# Tuning a nanobody against PqqA binding protein

The target is PqqA binding protein from Gammaproteobacteria.

Target sequence: MSELLQTSGMDRTQVPRIEKHFRFQWEPAQDCYVLLYPEGMIKMNGSAGEILAVCDGERSIDDIIDLLQTKFPDAGDLADDILEFLTVAHEKRWIAVN

Starting nanobody, numbered sequentially along the chain: DVQLVESGGGLVQPGGSLRLSCAASGFTFSSYSMGWFRQAPGKEREFIGAISRDGGIIYYAVSEKGRFTISRDNSKNTLYLQMNSLRPEDTAVYYCAALNDKSVSPDEEEYDYWGQGTLVTVSS

Modelled complex:
Amino acid sequence: MSELLQTSGMDRTQVPRIEKHFRFQWEPAQDCYVLLYPEGMIKMNGSAGEILAVCDGERSIDDIIDLLQTKFPDAGDLADDILEFLTVAHEKRWIAVN
Amino acid sequence: DVQLVESGGGLVQPGGSLRLSCAASGFTFSSYSMGWFRQAPGKEREFIGAISRDGGIIYYAVSEKGRFTISRDNSKNTLYLQMNSLRPEDTAVYYCAALNDKSVSPDEEEYDYWGQGTLVTVSS
């Protein structure tokens, strides 16, 4: 059992939001999204930034998947990629869920 | 068999620019996130920033204050650090490091492989 530090991924009914101490914004000069916080800055390309841009504390993960599938109809099935990113973001404490 | 080799260090005047490279071999470069660290004389090793496997996420420490840019070219198995507006305080040995992780980490203890370092001296 000592290896089971985290036993489950994200639940599609959870409602993610960006942690309060980050400032999430678009940087026109760098053409990317950034998370700003006192210890540094995280620069994100299109897909990672687009996911965070809809983590508003109102949309469930299932809602986020549907929204992004509609916005990017030619991208194929995005569900696994979105869940994987949100799992990492939650582990890194960039987002919180209810 | 795993090697990370930094290059591009040297002597530069304050206000100058320098581009460091880190050439990787002996592992699947595109499966690793990469980090840059530095160690000034008499100081502990300091995190500069890190870049994810595909370059989609880049973490910069606040100490560089927007003067440094991290990039990678997976087709050349090479990590880069562009340093601008260099100051004497930037004098240090610069190290690249590799971590088999889906994201980026500021914690040096998490990194699996390390280069030998390249010396950057900023002096008039």

All structures and shifts in binding described here are computed predictions, with nothing measured.

## 1. I58→Q + V104→P

What happens when the nanobody takes a polar glutamine in CDR2 and a rigid proline in CDR3?

Result: Predicted affinity increases, and this variant becomes the parent, the design on which further changes are made.

Q58 keeps the backbone hydrogen bond to target K43 but loses isoleucine's packing against it. P104 only grazes target K92, to which V104 made a backbone hydrogen bond. Elsewhere in the binder, I57 gains contact with target M44, and Y59 and S103 gain hydrogen bonds to target K92. Binder Y59 also lets go of target Y37, and binder D101 loses its salt bridge to K92. Neither change can be credited alone.

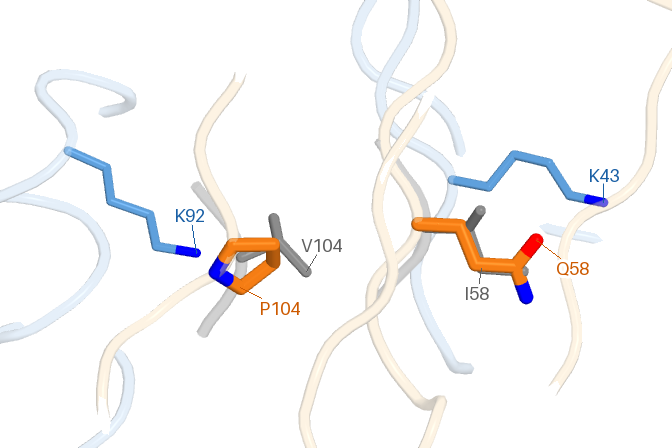
I58→Q + V104→P near target K43 and K92, with old side chains in gray, new ones in orange and target residues in blue. These views use one predicted model apiece and draw its polar contacts as dashes; the text goes by what most predictions agree on, which may be fewer bonds.

## 2. I57→L + S103→G

How does the binder respond to leucine in CDR2 together with glycine in CDR3?

Result: The predicted effect is strongly negative, and the parent stays.

In the parent, I57 rests against target M44 and W94, while S103 touches and hydrogen-bonds to target K92. Leucine moves the side chain's branch point, and glycine removes a hydroxyl and loosens the backbone. Either could matter, but the variant has no reliable modelled placement on the target.

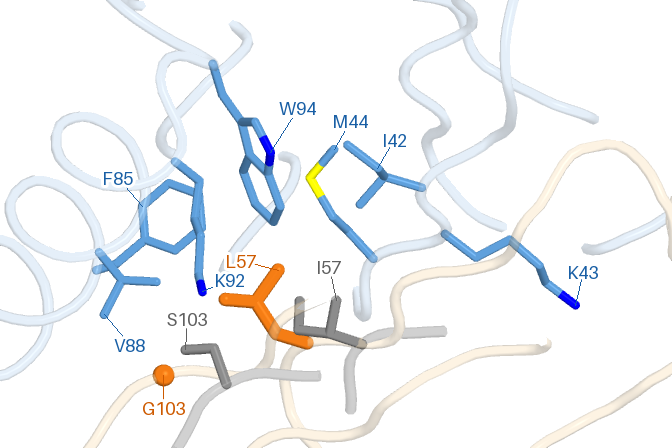
I57→L + S103→G among target residues including M44, V88, K92 and W94.

## 3. Y59→F

What does removing the hydroxyl from this CDR2 tyrosine do?

Result: The change is expected to reduce affinity sharply, so tyrosine is retained.

The parent's Y59 lies against target I42 and W94 and hydrogen-bonds to target K92. Phenylalanine keeps the ring but cannot form a side-chain hydrogen bond. This suggests the hydroxyl helps anchor the interface, although the variant's complex is too uncertain to show which contacts survive.

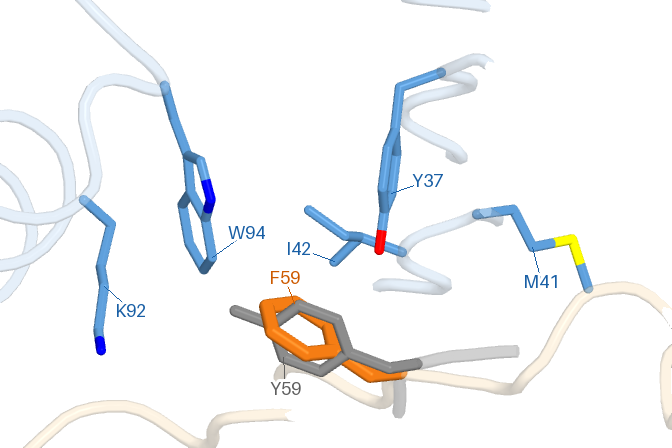
Y59→F beside target Y37, M41, I42, K92 and W94.

## 4. I57→L + Q58→I

What if leucine at binder position 57 is paired with a return to isoleucine at 58?

Result: Predicted affinity decreases steeply, and both changes are dropped.

The parent's I57 meets target M44 and W94, and its Q58 pairs backbones with target K43. No dependable binding arrangement emerges for the variant. Because the starting design accommodates I58, suspicion falls on leucine, though this pair does not isolate it.

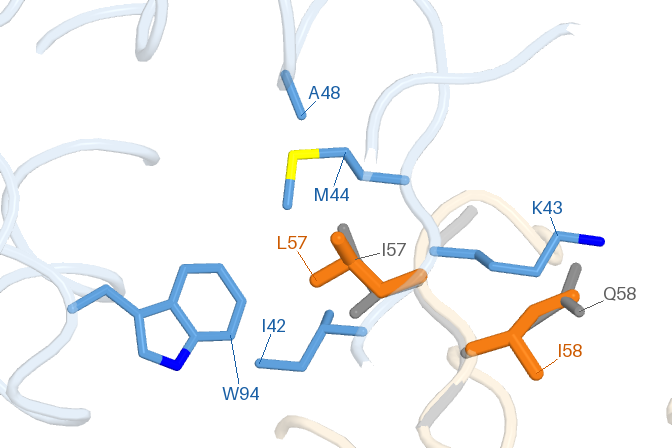
I57→L + Q58→I with target I42, K43, M44, A48 and W94.

## 5. Q58→Y + S103→E

How do an aromatic ring in CDR2 and an acid in CDR3 fare together?

Result: The pair is predicted to be highly deleterious, leaving the parent in place.

Glutamate might seem a natural partner for target K92, which the parent's S103 hydrogen-bonds to, yet the variant cannot be placed with confidence. Glutamate may be too long or too charged for the site, or tyrosine may disturb the backbone pairing with target K43.

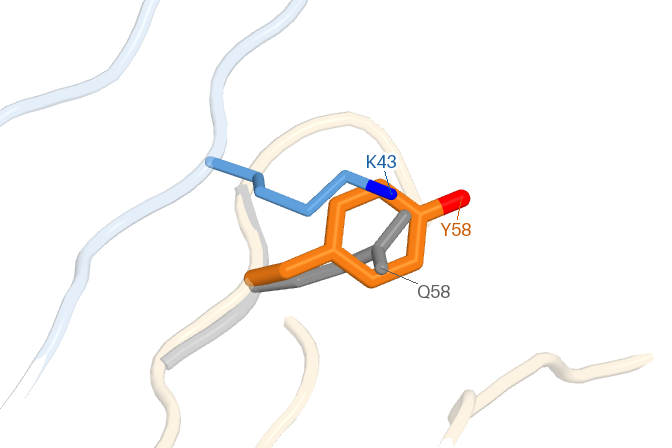
Q58→Y near target K43, with the variant laid onto the parent's pose.

## 6. S103→V

What follows when this CDR3 serine becomes a small, branched hydrophobe?

Result: The change is predicted to boost binding greatly, and the variant is the new parent.

Serine contacted only target K92, whereas valine nestles against target V88, K92 and W94. Binder Y59 switches its hydrogen bond from target K92 to W94, and binder D101 and K102 gain salt bridges to target K92 and E84, respectively. The site appears to suit a compact nonpolar group, which can cover V88, the tryptophan ring and the lysine's hydrocarbon stem.

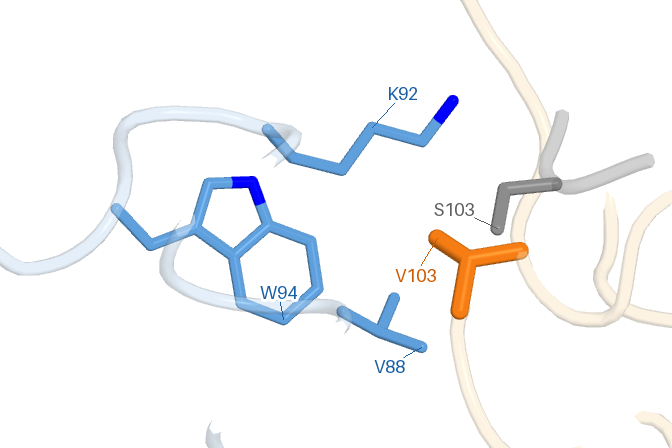
S103→V next to target V88, K92 and W94.

## 7. I57→Y

What does a large aromatic side chain do at position 57 of CDR2?

Result: It is predicted to diminish binding severely, so isoleucine remains.

Binder I57 fits against target M44 and W94. Tyrosine is longer, flatter and polar at its tip, and it may not suit that nonpolar space. The variant has no trustworthy bound structure in which to check this.

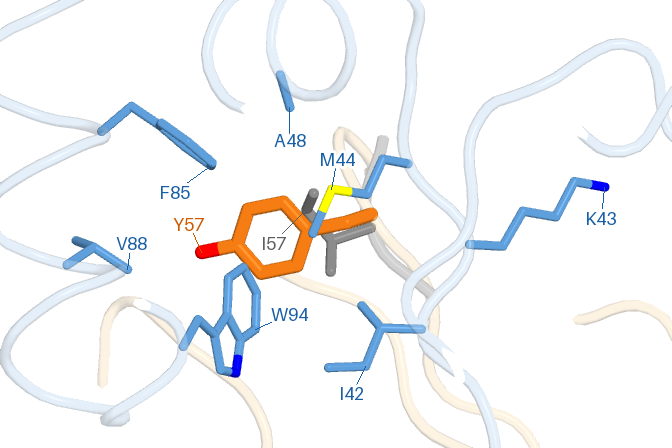
I57→Y amid target residues including M44, F85, V88 and W94.

## 8. P104→W

How does trading the CDR3 proline for tryptophan play out?

Result: A large decrease in affinity is predicted, and proline is kept.

The parent's P104 only brushes target K92, but light contact need not mean spare room. With tryptophan, the binder's position on the target becomes uncertain. Its bulk may disrupt the loop that presents neighboring V103, as the smaller valine and proline both allow a modelled interface.

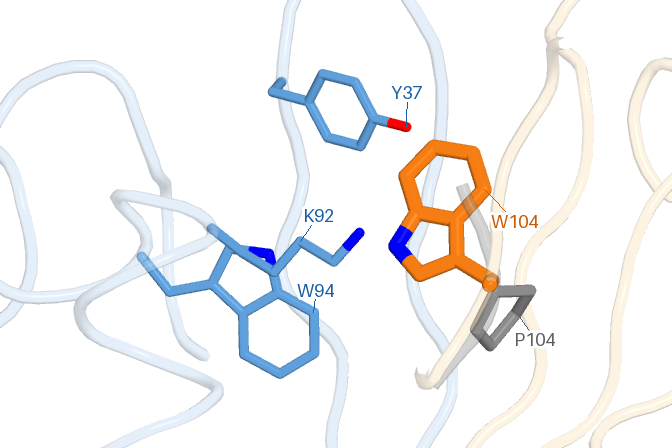
P104→W with target Y37, K92 and W94.

## 9. E110→R

What is the effect of reversing a charge farther along CDR3?

Result: The predicted effect is negative, and the change is set aside.

Binder E110 makes only glancing contact with target K92. Arginine puts a positive charge close to that lysine, so repulsion is the likely cost. Charge can matter even where side chains hardly meet.

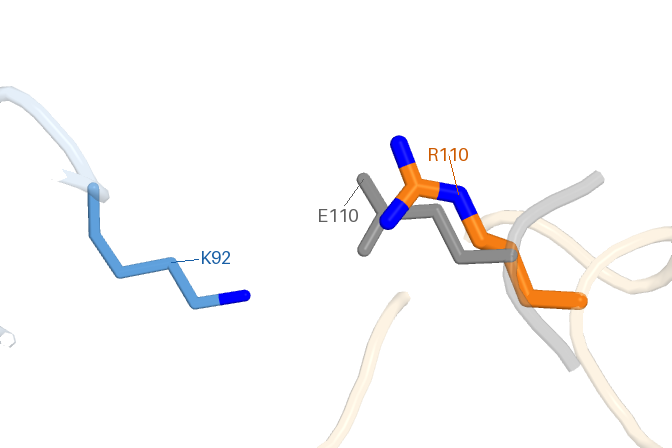
E110→R near target K92.

## 10. S105→R

What happens with arginine in place of the serine at CDR3 position 105?

Result: This is expected to reduce affinity substantially, so the parent is unchanged.

The parent's S105 sits at the fringe of target K92. A long, positive side chain could repel the lysine or crowd the loop, but the modelled complex is too unreliable to distinguish the two.

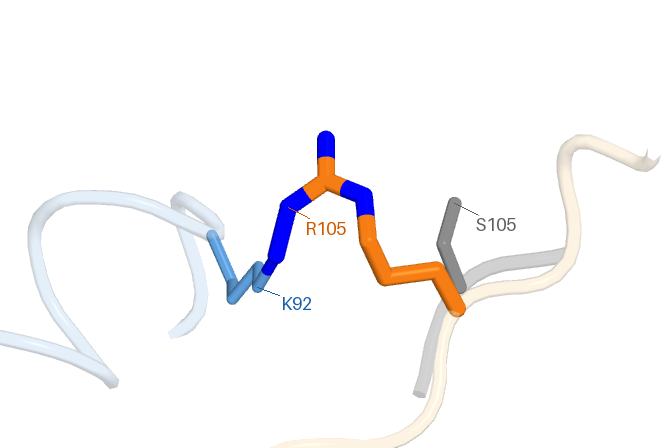
S105→R alongside target K92.

## 11. R53→Q

Does swapping a CDR2 arginine for neutral glutamine make a difference?

Result: The change is predicted to be beneficial, and Q53 is carried forward.

Neither residue makes a lasting contact with the target, so contacts do not explain the gain. Shedding positive charge might help near a surface bearing target K43 and K92, but that is conjecture.

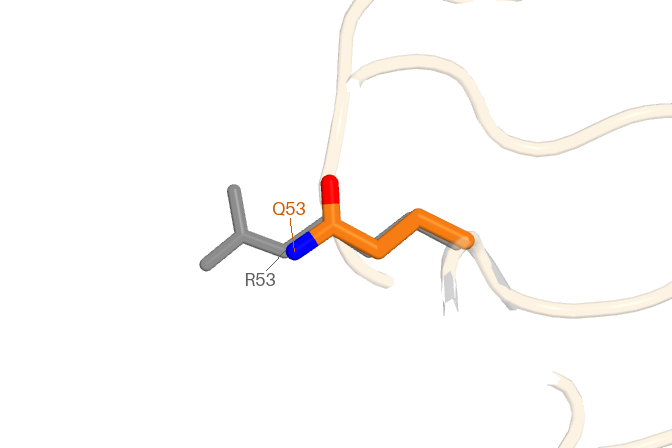
R53→Q, with no target residue close enough to be drawn.

## 12. Q58→R

How does arginine compare with glutamine at CDR2 position 58?

Result: Predicted affinity decreases, and glutamine stays.

R58 preserves the backbone hydrogen bond with target K43 and adds packing against it, bringing two positive residues together. The starting isoleucine also leaned on K43 and was replaced in a favorable pair of changes, so extra contact here seems to offer little.

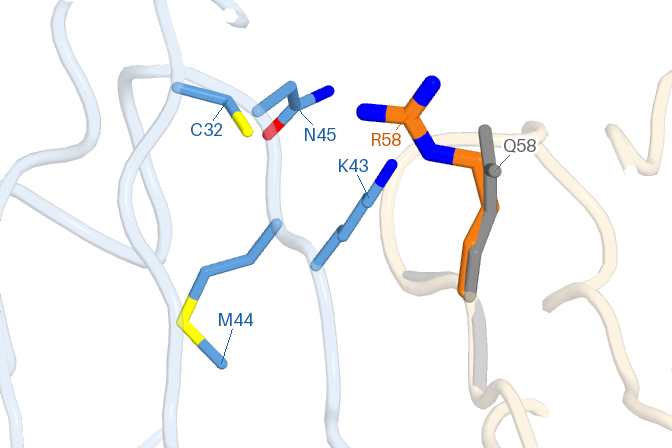
Q58→R beside target C32, K43, M44 and N45.

## 13. I57→M

What about a flexible, unbranched hydrophobe at binder position 57?

Result: Methionine is predicted to be strongly deleterious and is not adopted.

Like isoleucine, it contacts target M44 and W94, and it reaches target F85 as well. The contacts alone therefore do not account for the loss. Isoleucine's stiffer, β-branched shape may fit better or help hold this stretch of CDR2 extended.

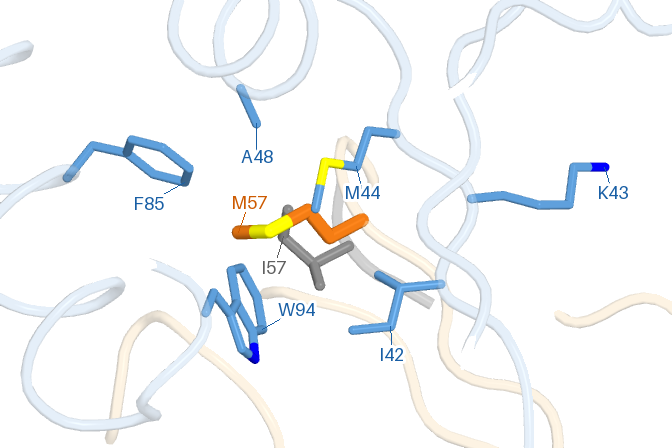
I57→M among target residues including M44, F85 and W94.

## 14. S105→T

What does one added methyl group do at CDR3 position 105?

Result: It is expected to enhance affinity, and this variant takes over as parent.

Serine just skimmed target K92, and threonine has no persistent target contact, so no new interaction explains the outcome. Threonine may instead steady the loop's shape.

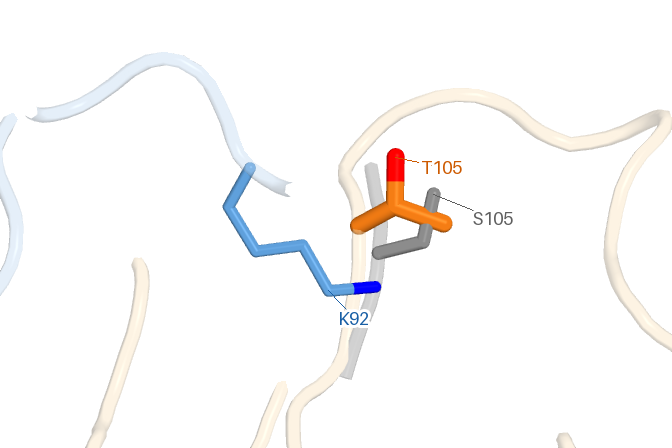
S105→T in the vicinity of target K92.

## 15. D101→Q

What if this CDR3 aspartate gives way to an uncharged amide?

Result: The change is predicted to be about neutral, and the parent keeps D101.

A hydrogen bond to target K92 replaces the salt bridge with it. A polar partner seems sufficient here, perhaps because the attraction between charges is partly offset by the cost of stripping away their water.

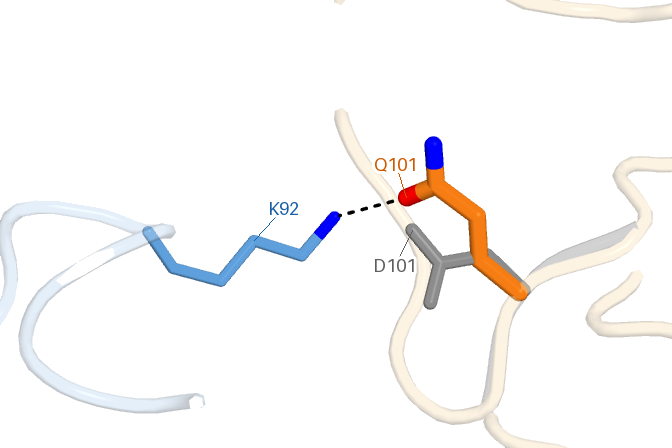
D101→Q next to target K92.

## 16. G56→N

How does giving CDR2 position 56 a side chain affect the design?

Result: Predicted affinity is essentially unchanged, and glycine is retained.

Both residues make a backbone hydrogen bond with target N45. Asparagine also rests against N45, to no evident advantage. The useful interaction probably belongs to the main chain.

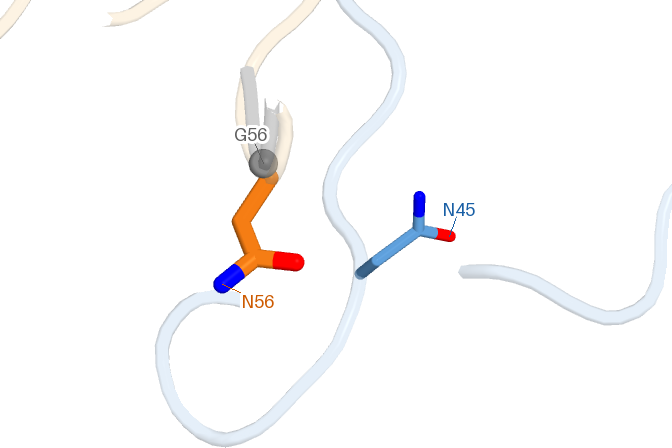
G56→N beside target N45.

## 17. I57→L + D101→P

What comes of combining leucine in CDR2 with a proline at CDR3 position 101?

Result: The pair is predicted to diminish binding greatly, and the parent stands.

The parent's I57 contacts target M44 and W94, and its D101 forms a salt bridge with target K92. The variant yields no convincing complex. Proline removes that charge and may bend the loop. Leucine is common to three sharply unfavorable pairs, which implicates it, although it is never tested alone.

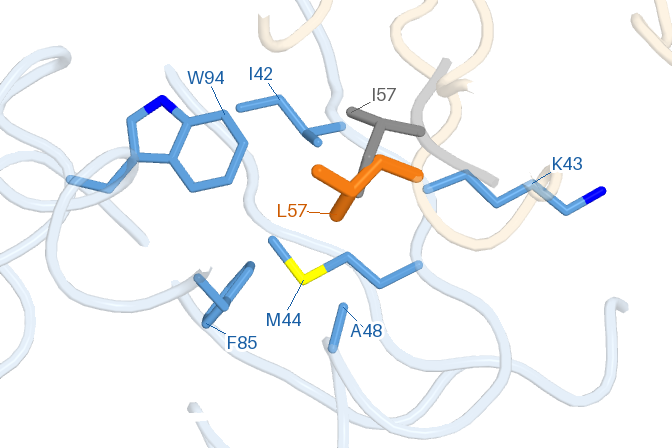
I57→L with target residues including M44, A48, F85 and W94.

## The final design

The best design is variant 14, which carries R53→Q + I58→Q + S103→V + V104→P + S105→T. Its predicted affinity is far higher than that of the starting nanobody, and its interface is modelled with confidence.

Final sequence: DVQLVESGGGLVQPGGSLRLSCAASGFTFSSYSMGWFRQAPGKEREFIGAISQDGGIQYYAVSEKGRFTISRDNSKNTLYLQMNSLRPEDTAVYYCAALNDKVPTPDEEEYDYWGQGTLVTVSS

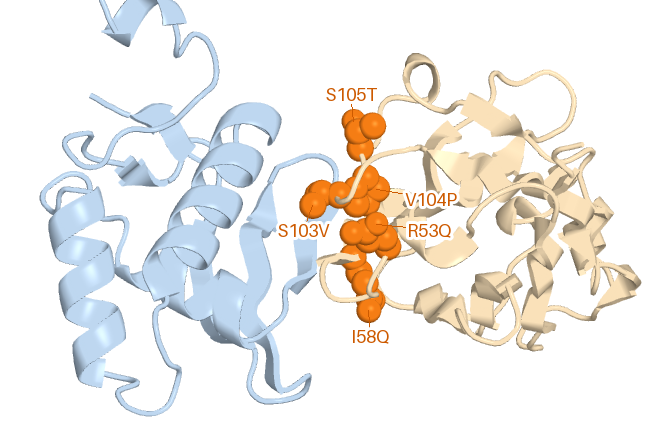
The whole final complex, with the target in pale blue, the binder in pale orange and side chains that differ from the start as orange spheres.

## What this target wants from a binder

The predictions favor a binder that pairs its backbone with the target's stretch from E39 to N45. Binder G56, Q58, Y60 and V62 hydrogen-bond to the main chain of target N45, K43, M41 and E39, respectively. Position 56 accepts glycine or asparagine, while 58 does better with glutamine than arginine.

They also favor a closely fitted nonpolar cluster around target W94. On the binder, that means isoleucine at 57 against target M44, tyrosine at 59 with its ring on target I42 and a hydrogen bond to W94, and valine at 103 against target V88 and K92. Around this core, binder K102 pairs with target E84, and either aspartate or glutamine at binder 101 serves target K92. Binder Q53 and T105 improve predicted binding without steady contact.

The predictions disfavor reshaping binder I57, removing the Y59 hydroxyl, putting tryptophan at 104, and placing arginine at 58, 105 or 110, near the target's lysines. Added contact does not by itself raise predicted affinity: the side chain's shape and charge appear to matter more.